Designing a nanobody against an IS110-like transposase domain

The target is the transposase IS110-like N-terminal domain-containing protein of Bacteroides zoogleoformans.

Target sequence: MIMAKKAKKIKTNKGIKLEVVNPNAAGIDVSSREMQVCVPEDRDGDNNRCFGTFTEDLHLISDWLKTCGITSVAMESTGVYWVQLYMRLEEDGFDVLLVNAKAIKNIGEKKTDKADAQWIMLLHSYGLLYNS

Starting nanobody, numbered sequentially along its chain: QVKLEESGGGLVQAGRSLRLSCAASEHTFSDYMMGWFRQAPGKERESVAVIDKSGSRISYADSVKGRFTISRDNAKKTLYLQMNSLKPEDTAVYYCAALGAFGGNEASWGQGTQVTVSS

Backbone model:
């Protein structure tokens, strides 16, 4: 059972108080061939990485997220390719939010996986995504 | 330091429209993801709409989809929120925010502008 409310952290102290809801957030764009994983830029100089889809890759993703201090992950739930990664991350103690693709409005045509992963991460960081 | 100033709030009748503006003082405006947030009395602040630095990606709260439109003009360093078909439950202080260039840390906020929708 995963709580609907995610961990909150209040960071700003200028003007009107607002919180970064998930300061240790990552975003993941999932496909049949690869997983694009984005963490905040201050966690790794190579913060937006592509991984394969085999079991070993799922462990590599989890280990890297732990190294970056990530505690909360948002990923796209379109299709079925997300399921194995979701289960791995849940087992490893991450707070995982599934995002319906329709909840993310894209105005441009085809997009790179890096840009999509980054957008998901930013939305999650500020609490702008809801569980589907 | 990004200084943000909201304008365009006021009292409007339900079903009418209002357009909010947020002016930034810095030419680095185009480096920021921007957003509109609101806080009604006694409630937690909630996101209304966010837009990436180029304007190519937008996300809306479900409660405002189809009624509100966020846009930005990077040349004028201005963020907009067009609010159509206003409802009493849209009554709140509306805040403009410049969200960090990298994930999740510090945001710059305006002082807010009151929007009151009467039935």
């Amino acid at each position: 059972m995963i709580m609907a409310k995610k961990a909150k952290k209040i960071k700003t102290n200028k003007g009107i108080k607002l919180e970064v809801v998930n300061p240790n957030a990552a975003g993941i764009d999932v496909s049949s061939r690869e997983m694009q994983v984005c963490v905040p830029e201050d966690r790794d100089g190579d913060n937006n990485r592509c991984f394969g889809t085999f079991t070993e890759d799922l462990h590599l993703i989890s280990d890297w997220l732990k190294t970056c201090g990530i505690t909360s992950v948002a990923m796209e739930s379109t299709g079925v390719y997300w399921v194995q990664l979701y289960m791995r991350l849940e087992e490893d103690g991450f707070d995982v939010l599934l995002v319906n693709a329709k909840a993310i409005k894209n105005i441009g045509e085809k997009k790179t996986d890096k840009a999509d992963a980054q957008w998901i991460m930013l939305l999650h960081s500020y609490g702008l995504l809801y569980n589907s | 330091q990004v200084k943000l100033e909201e304008s365009g709030g006021g009292l409007v009748q339900a079903g009418r429209s209002l357009r909010l503006s947020c002016a930034a003082s810095e030419h680095t405006f185009s480096d920021y993801m921007m957003g509109w947030f609101r806080q009604a009395p006694g409630k937690e602040r909630e996101s209304v709409a966010v837009i990436d630095k180029s304007g190519s990606r937008i996300s809306y709260a479900d409660s405002v989809k189809g009624r509100f439109t966020i846009s930005r003009d990077n040349a004028k360093k201005t963020l907009y929120l067009q609010m159509n078909s206003l409802k009493p439950e849209d009554t709140a202080v509306y805040y403009c925010a410049a969200l960090g260039a990298f994930g999740g840390n510090e945001a710059s906020w305006g002082q807010g502008t009151q929007v009151t929708v009467s039935s």

All structures and binding effects described here come from computation and have not been measured in a laboratory.

What happens if the nanobody takes D52→Y/R57→I in CDR2 together with E106→M in CDR3? The combination is predicted to be deleterious. Three charged side chains become uncharged and greasier, but neither this candidate nor the start has a reliable position on the target, so contacts cannot explain the result. The start remains the baseline, our best design so far.

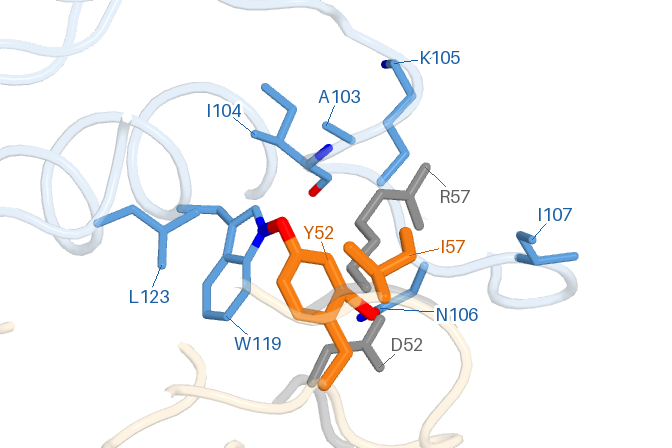
R57→I and D52→Y near target residues A103 to I107, W119 and L123, with the old binder laid onto the new pose, old side chains gray, new ones orange and target residues blue. Dashes in these pictures mark polar contacts in a single prediction; the text counts only contacts that most of the models share.

How about I51→V, also in CDR2? Predicted binding is about the same. Valine is isoleucine shortened by one carbon, and the nanobody still finds no convincing placement. The baseline stands.

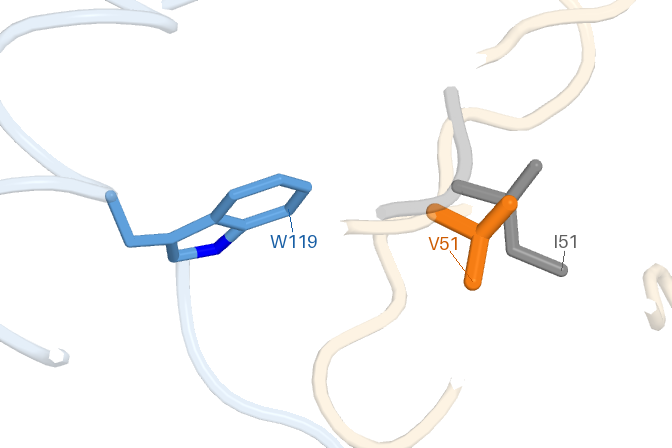
I51→V, shown with target W119.

What does S56→D in CDR2 do alongside L99→F/F102→M in CDR3? The modelled interface improves, and a well-defined pose appears. The binder's D56 forms backbone-to-backbone hydrogen bonds with target I107 and G108 and rests against G108. Its F99 lies against target L18 and Y126, nonpolar and aromatic partners that suit a phenyl ring, while M102 touches target E41. This candidate alone cannot tell us which swap matters most, and all three enter the baseline.

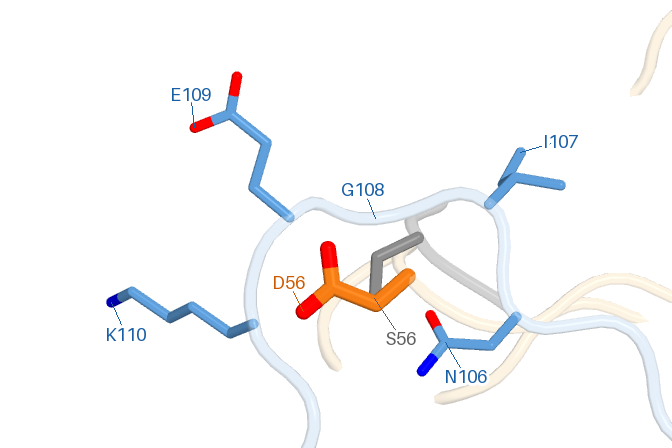
S56→D beside the target stretch from N106 to K110.

Suppose we now make D56→S/R57→Y in CDR2 and G100→R in CDR3? Together they are predicted to be neutral. S56 keeps the backbone bond to target I107 but loses G108. Y57 lies against target N106, A115, D116 and W119 just as the arginine does, with a hydrogen bond to D116 replacing the salt bridge. Binder position 100 still bonds to target Y126 through its backbone. Most contacts survive, which may explain the even outcome, and none of these swaps is kept.

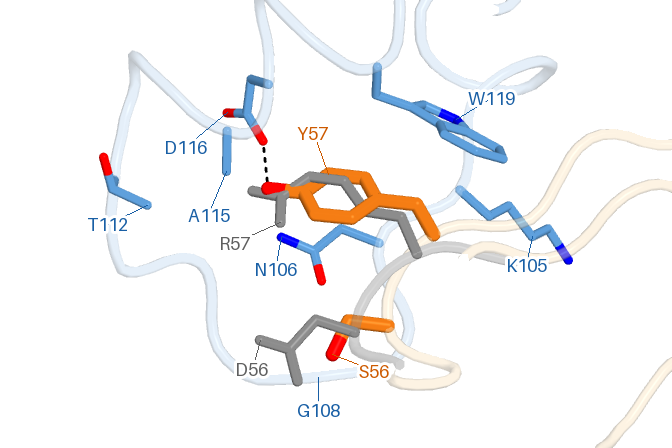
R57→Y and D56→S, with target N106, G108, A115, D116 and W119 among the residues drawn.

And A107→Y, in the nanobody's CDR3? Predicted binding is stronger. Alanine touches target L18 and shares a backbone hydrogen bond with it, whereas tyrosine keeps the touch without the bond. Elsewhere, binder R57 gains a hydrogen bond to target N106, while binder D56 loses its backbone bond to G108 and binder E106 its salt bridge to K17. The larger ring may cover the leucine better, though this mixed exchange does not settle the cause. Y107 joins the baseline.

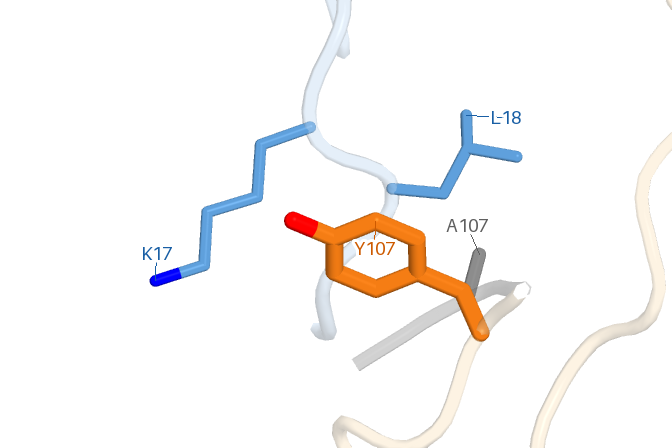
A107→Y beside target K17 and L18, with the old binder laid onto the new pose.

What follows from I58→V in CDR2? The modelled interface is essentially unchanged. Both residues pair backbone to backbone with target K105 and lean on target I107. Valine also touches K105, and binder D56 recovers its bond to G108. Both side chains are branched and favor an extended backbone, so either probably suits this pairing with a target strand. The baseline keeps isoleucine.

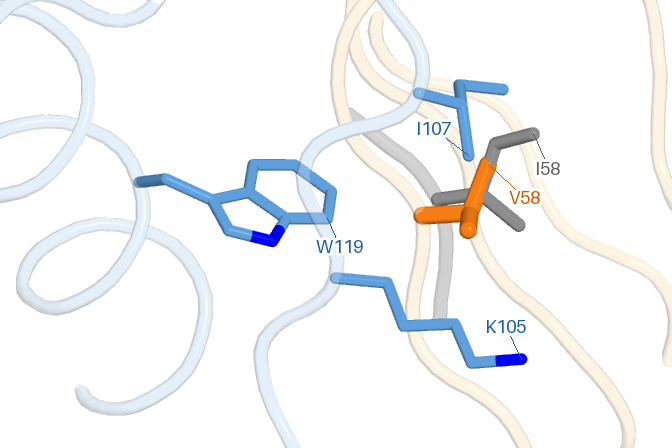
I58→V with target K105, I107 and W119.

Does the charge matter when we make D52→N in CDR2? The swap is predicted to be neutral. Asparagine has nearly the shape of aspartate and likewise sits against target W119, although the pose shifts and binder D56 no longer rests on G108. The negative charge appears dispensable, and the swap is not carried forward.

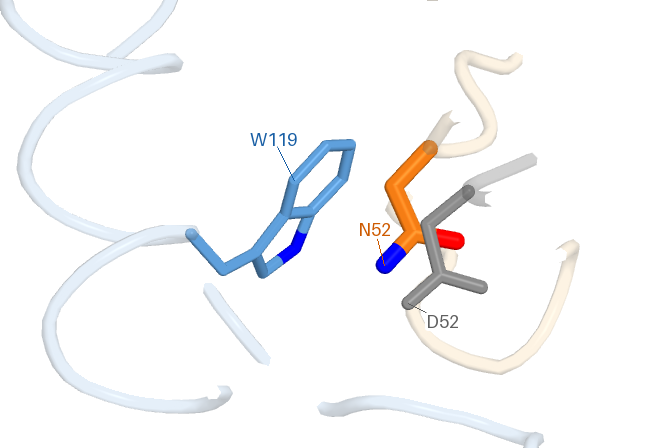
D52→N next to target W119.

What about Y107→F in CDR3, which removes only a hydroxyl? Predicted binding is much weaker. Tyrosine lies against target L18, but with phenylalanine the nanobody has no dependable pose. The contacts do not explain this: the baseline shows no hydrogen bond from that hydroxyl to the target, and even alanine supported a pose earlier. Tyrosine stays.

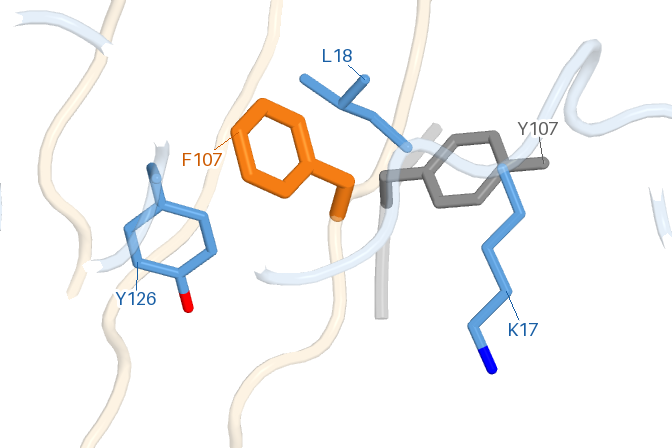
Y107→F with target K17, L18 and Y126.

How does the nanobody respond to M33→Y in CDR1 with F99→L/G104→V in CDR3? The modelled interface deteriorates sharply, leaving no clear pose. In the baseline, M33 fits against target W119 and Y126, F99 meets L18, Y126 and L128, and G104 has no lasting target contact. A rigid tyrosine might crowd the first site, leucine might underfill the second, and valine might restrict the loop, but these effects cannot be separated here. All three swaps are dropped.

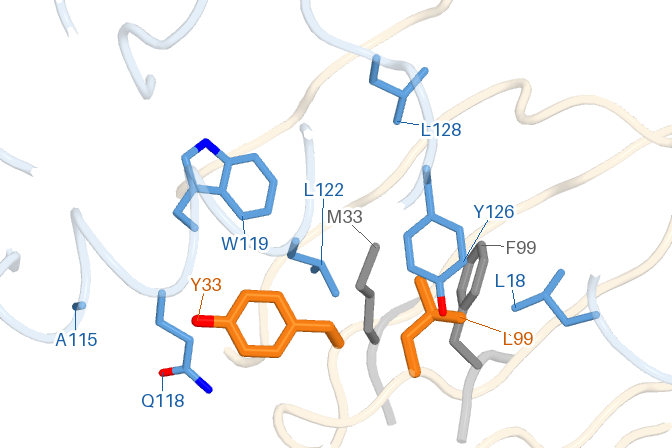
M33→Y and F99→L, with target L18, W119, L122, Y126 and L128 among the residues drawn.

Then what does F99→L do by itself? It is predicted to be strongly deleterious, and the pose again becomes uncertain. Leucine is hydrophobic too, but it lacks the broad, flat face that the binder's phenylalanine presents to target L18, Y126 and L128. That ring probably anchors CDR3, so this swap could account for the previous result and suggests that L99→F helped establish the pose. F99 remains.

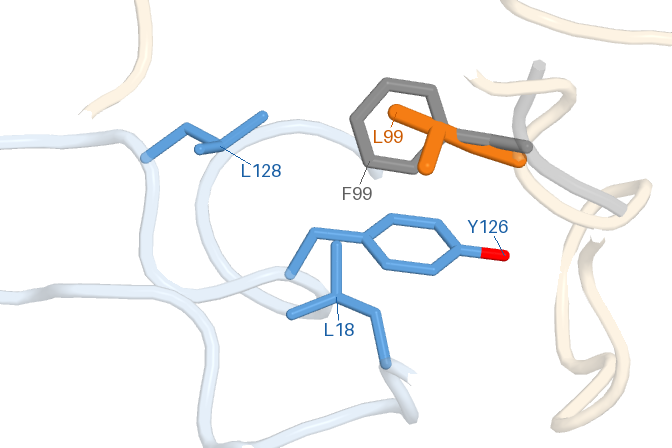
F99→L among target L18, Y126 and L128.

What is the effect of G55→A in CDR2? Predicted binding is weaker. Either residue only grazes target I107, and binder Y107 even gains a hydrogen bond to the backbone of target L18, so the contacts offer no explanation. Perhaps the loop needs a backbone conformation that comes more easily to glycine, which the baseline retains.

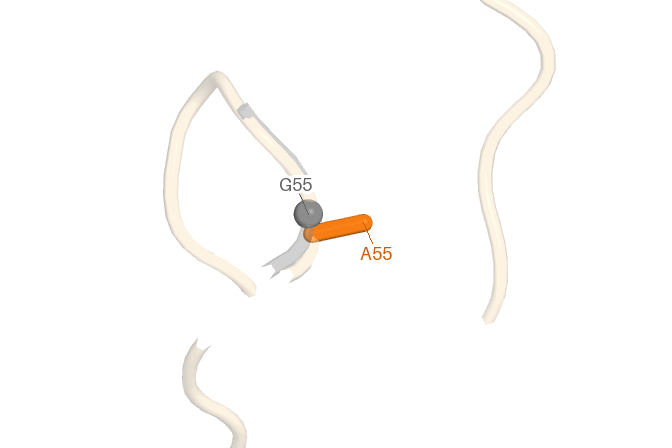
G55→A, with no target residue near enough to be drawn.

What if CDR2 takes D52→S/D56→Y/R57→F? The modelled interface deteriorates badly, and no trustworthy pose remains. In the baseline, D52 touches target W119, D56 pairs with I107 and rests on G108, and R57 lies along N106, A115 and W119, hydrogen bonding to N106 and forming a salt bridge with D116. Unlike the tyrosine tried earlier, phenylalanine offers D116 no polar partner. That may contribute, but no single swap can be blamed, and the baseline holds.

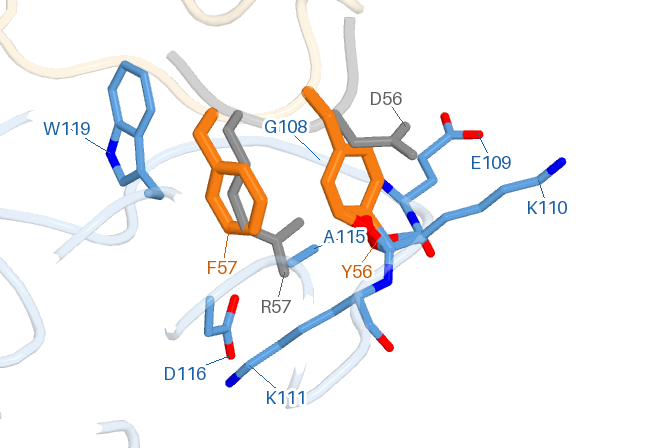
R57→F and D56→Y, with target G108 to K111, A115, D116 and W119.

And D52→I alone, in the same loop? Predicted binding is far weaker. Aspartate sits against target W119, and although a hydrophobic residue might seem a natural neighbor for tryptophan, isoleucine yields no settled pose. Since asparagine is tolerated, the position probably needs a compact polar side chain of that shape more than a charge. D52 stays.

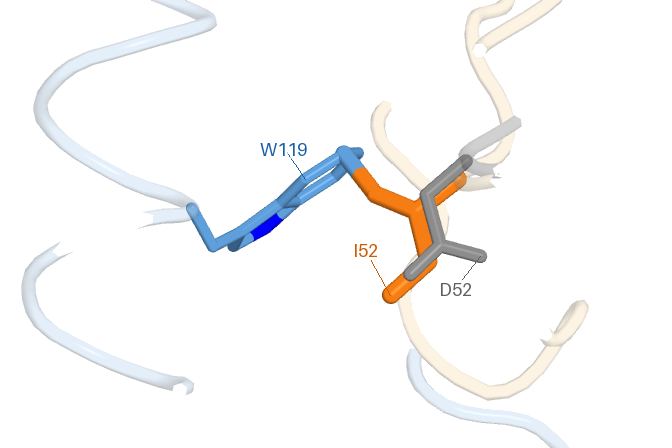
D52→I next to target W119.

Where does A101→K in CDR3 take us? The swap is predicted to be highly deleterious. Alanine only brushes target Y126, yet with lysine the nanobody cannot be placed with confidence. Losing so slight a contact explains little. A long, charged side chain may disturb the loop that carries F99, and alanine is kept.

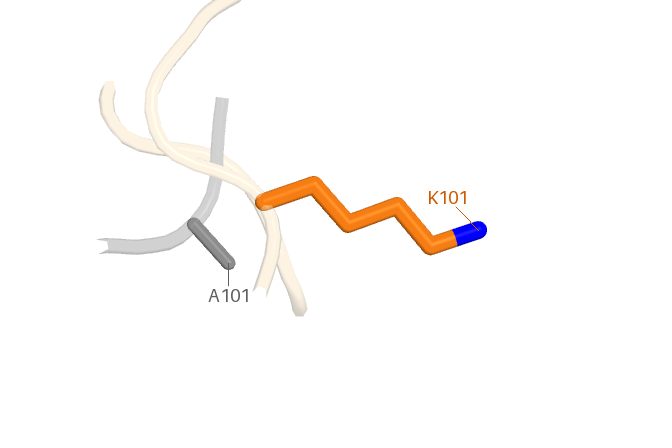
A101→K, with no target residue in drawing range.

What comes of S59→I in CDR2? The modelled interface improves greatly. Serine hydrogen bonds to the backbone of target A103 and touches L123, whereas isoleucine nestles against A103, I104 and L123. In the binder's framework, Y60 now pairs backbone to backbone with A103 and lies against K105, and K65 reaches target K102. Binder R57 loses its hydrogen bond to N106, and G100 its bond to Y126. Filling a nonpolar patch and extending the backbone pairing seem to outweigh those losses, and I59 enters the baseline.

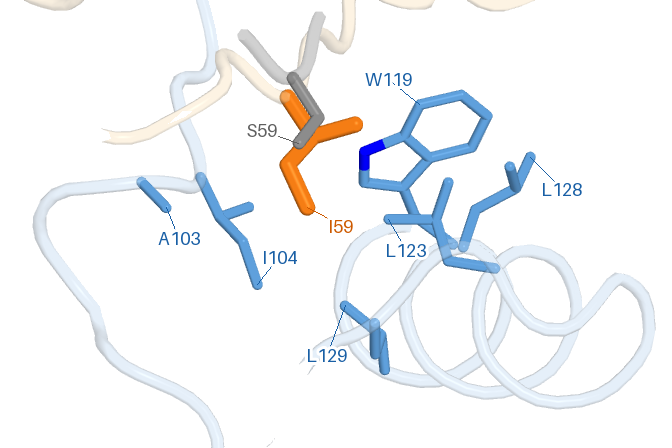
S59→I with target A103, I104, W119, L123, L128 and L129.

The best design overall therefore carries S56→D/S59→I/L99→F/F102→M/A107→Y. Its modelled interface is confident, and its predicted binding is far stronger than that of the start.

Final sequence: QVKLEESGGGLVQAGRSLRLSCAASEHTFSDYMMGWFRQAPGKERESVAVIDKSGDRIIYADSVKGRFTISRDNAKKTLYLQMNSLKPEDTAVYYCAAFGAMGGNEYSWGQGTQVTVSS

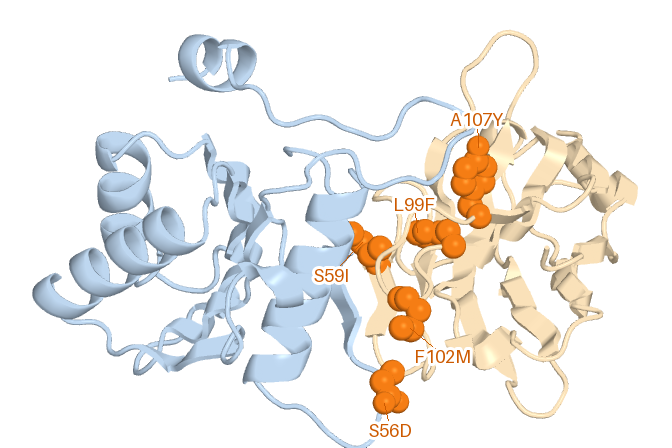
The whole final complex, with the target pale blue, the binder pale orange and side chains that differ from the start as orange spheres.

So what does this target want from a binder? Along target A103 to G108, the predictions favor backbone pairing through binder positions 56, 58 and 60, with isoleucine or valine at 58 and a branched hydrophobic side chain at 59 to meet A103, I104 and L123. Target W119 is covered by binder M33, D52 and R57. Position 52 suits aspartate or asparagine, and position 57 appears to suit a large side chain with a polar tip for target D116.

Around target L18, Y126 and L128, the predictions favor phenylalanine at binder position 99, with tyrosine at 107 lying along target K17 to E19. Framework F37 and W109 add cover for L18, while the backbones of binder G103 and G104 bond to Y126 and binder N105 bonds to the backbone of target V20. The modelled results argue against leucine at 99, phenylalanine at 107 and isoleucine at 52, and against replacing G55 with alanine or A101 with lysine, even though those small residues hardly meet the target.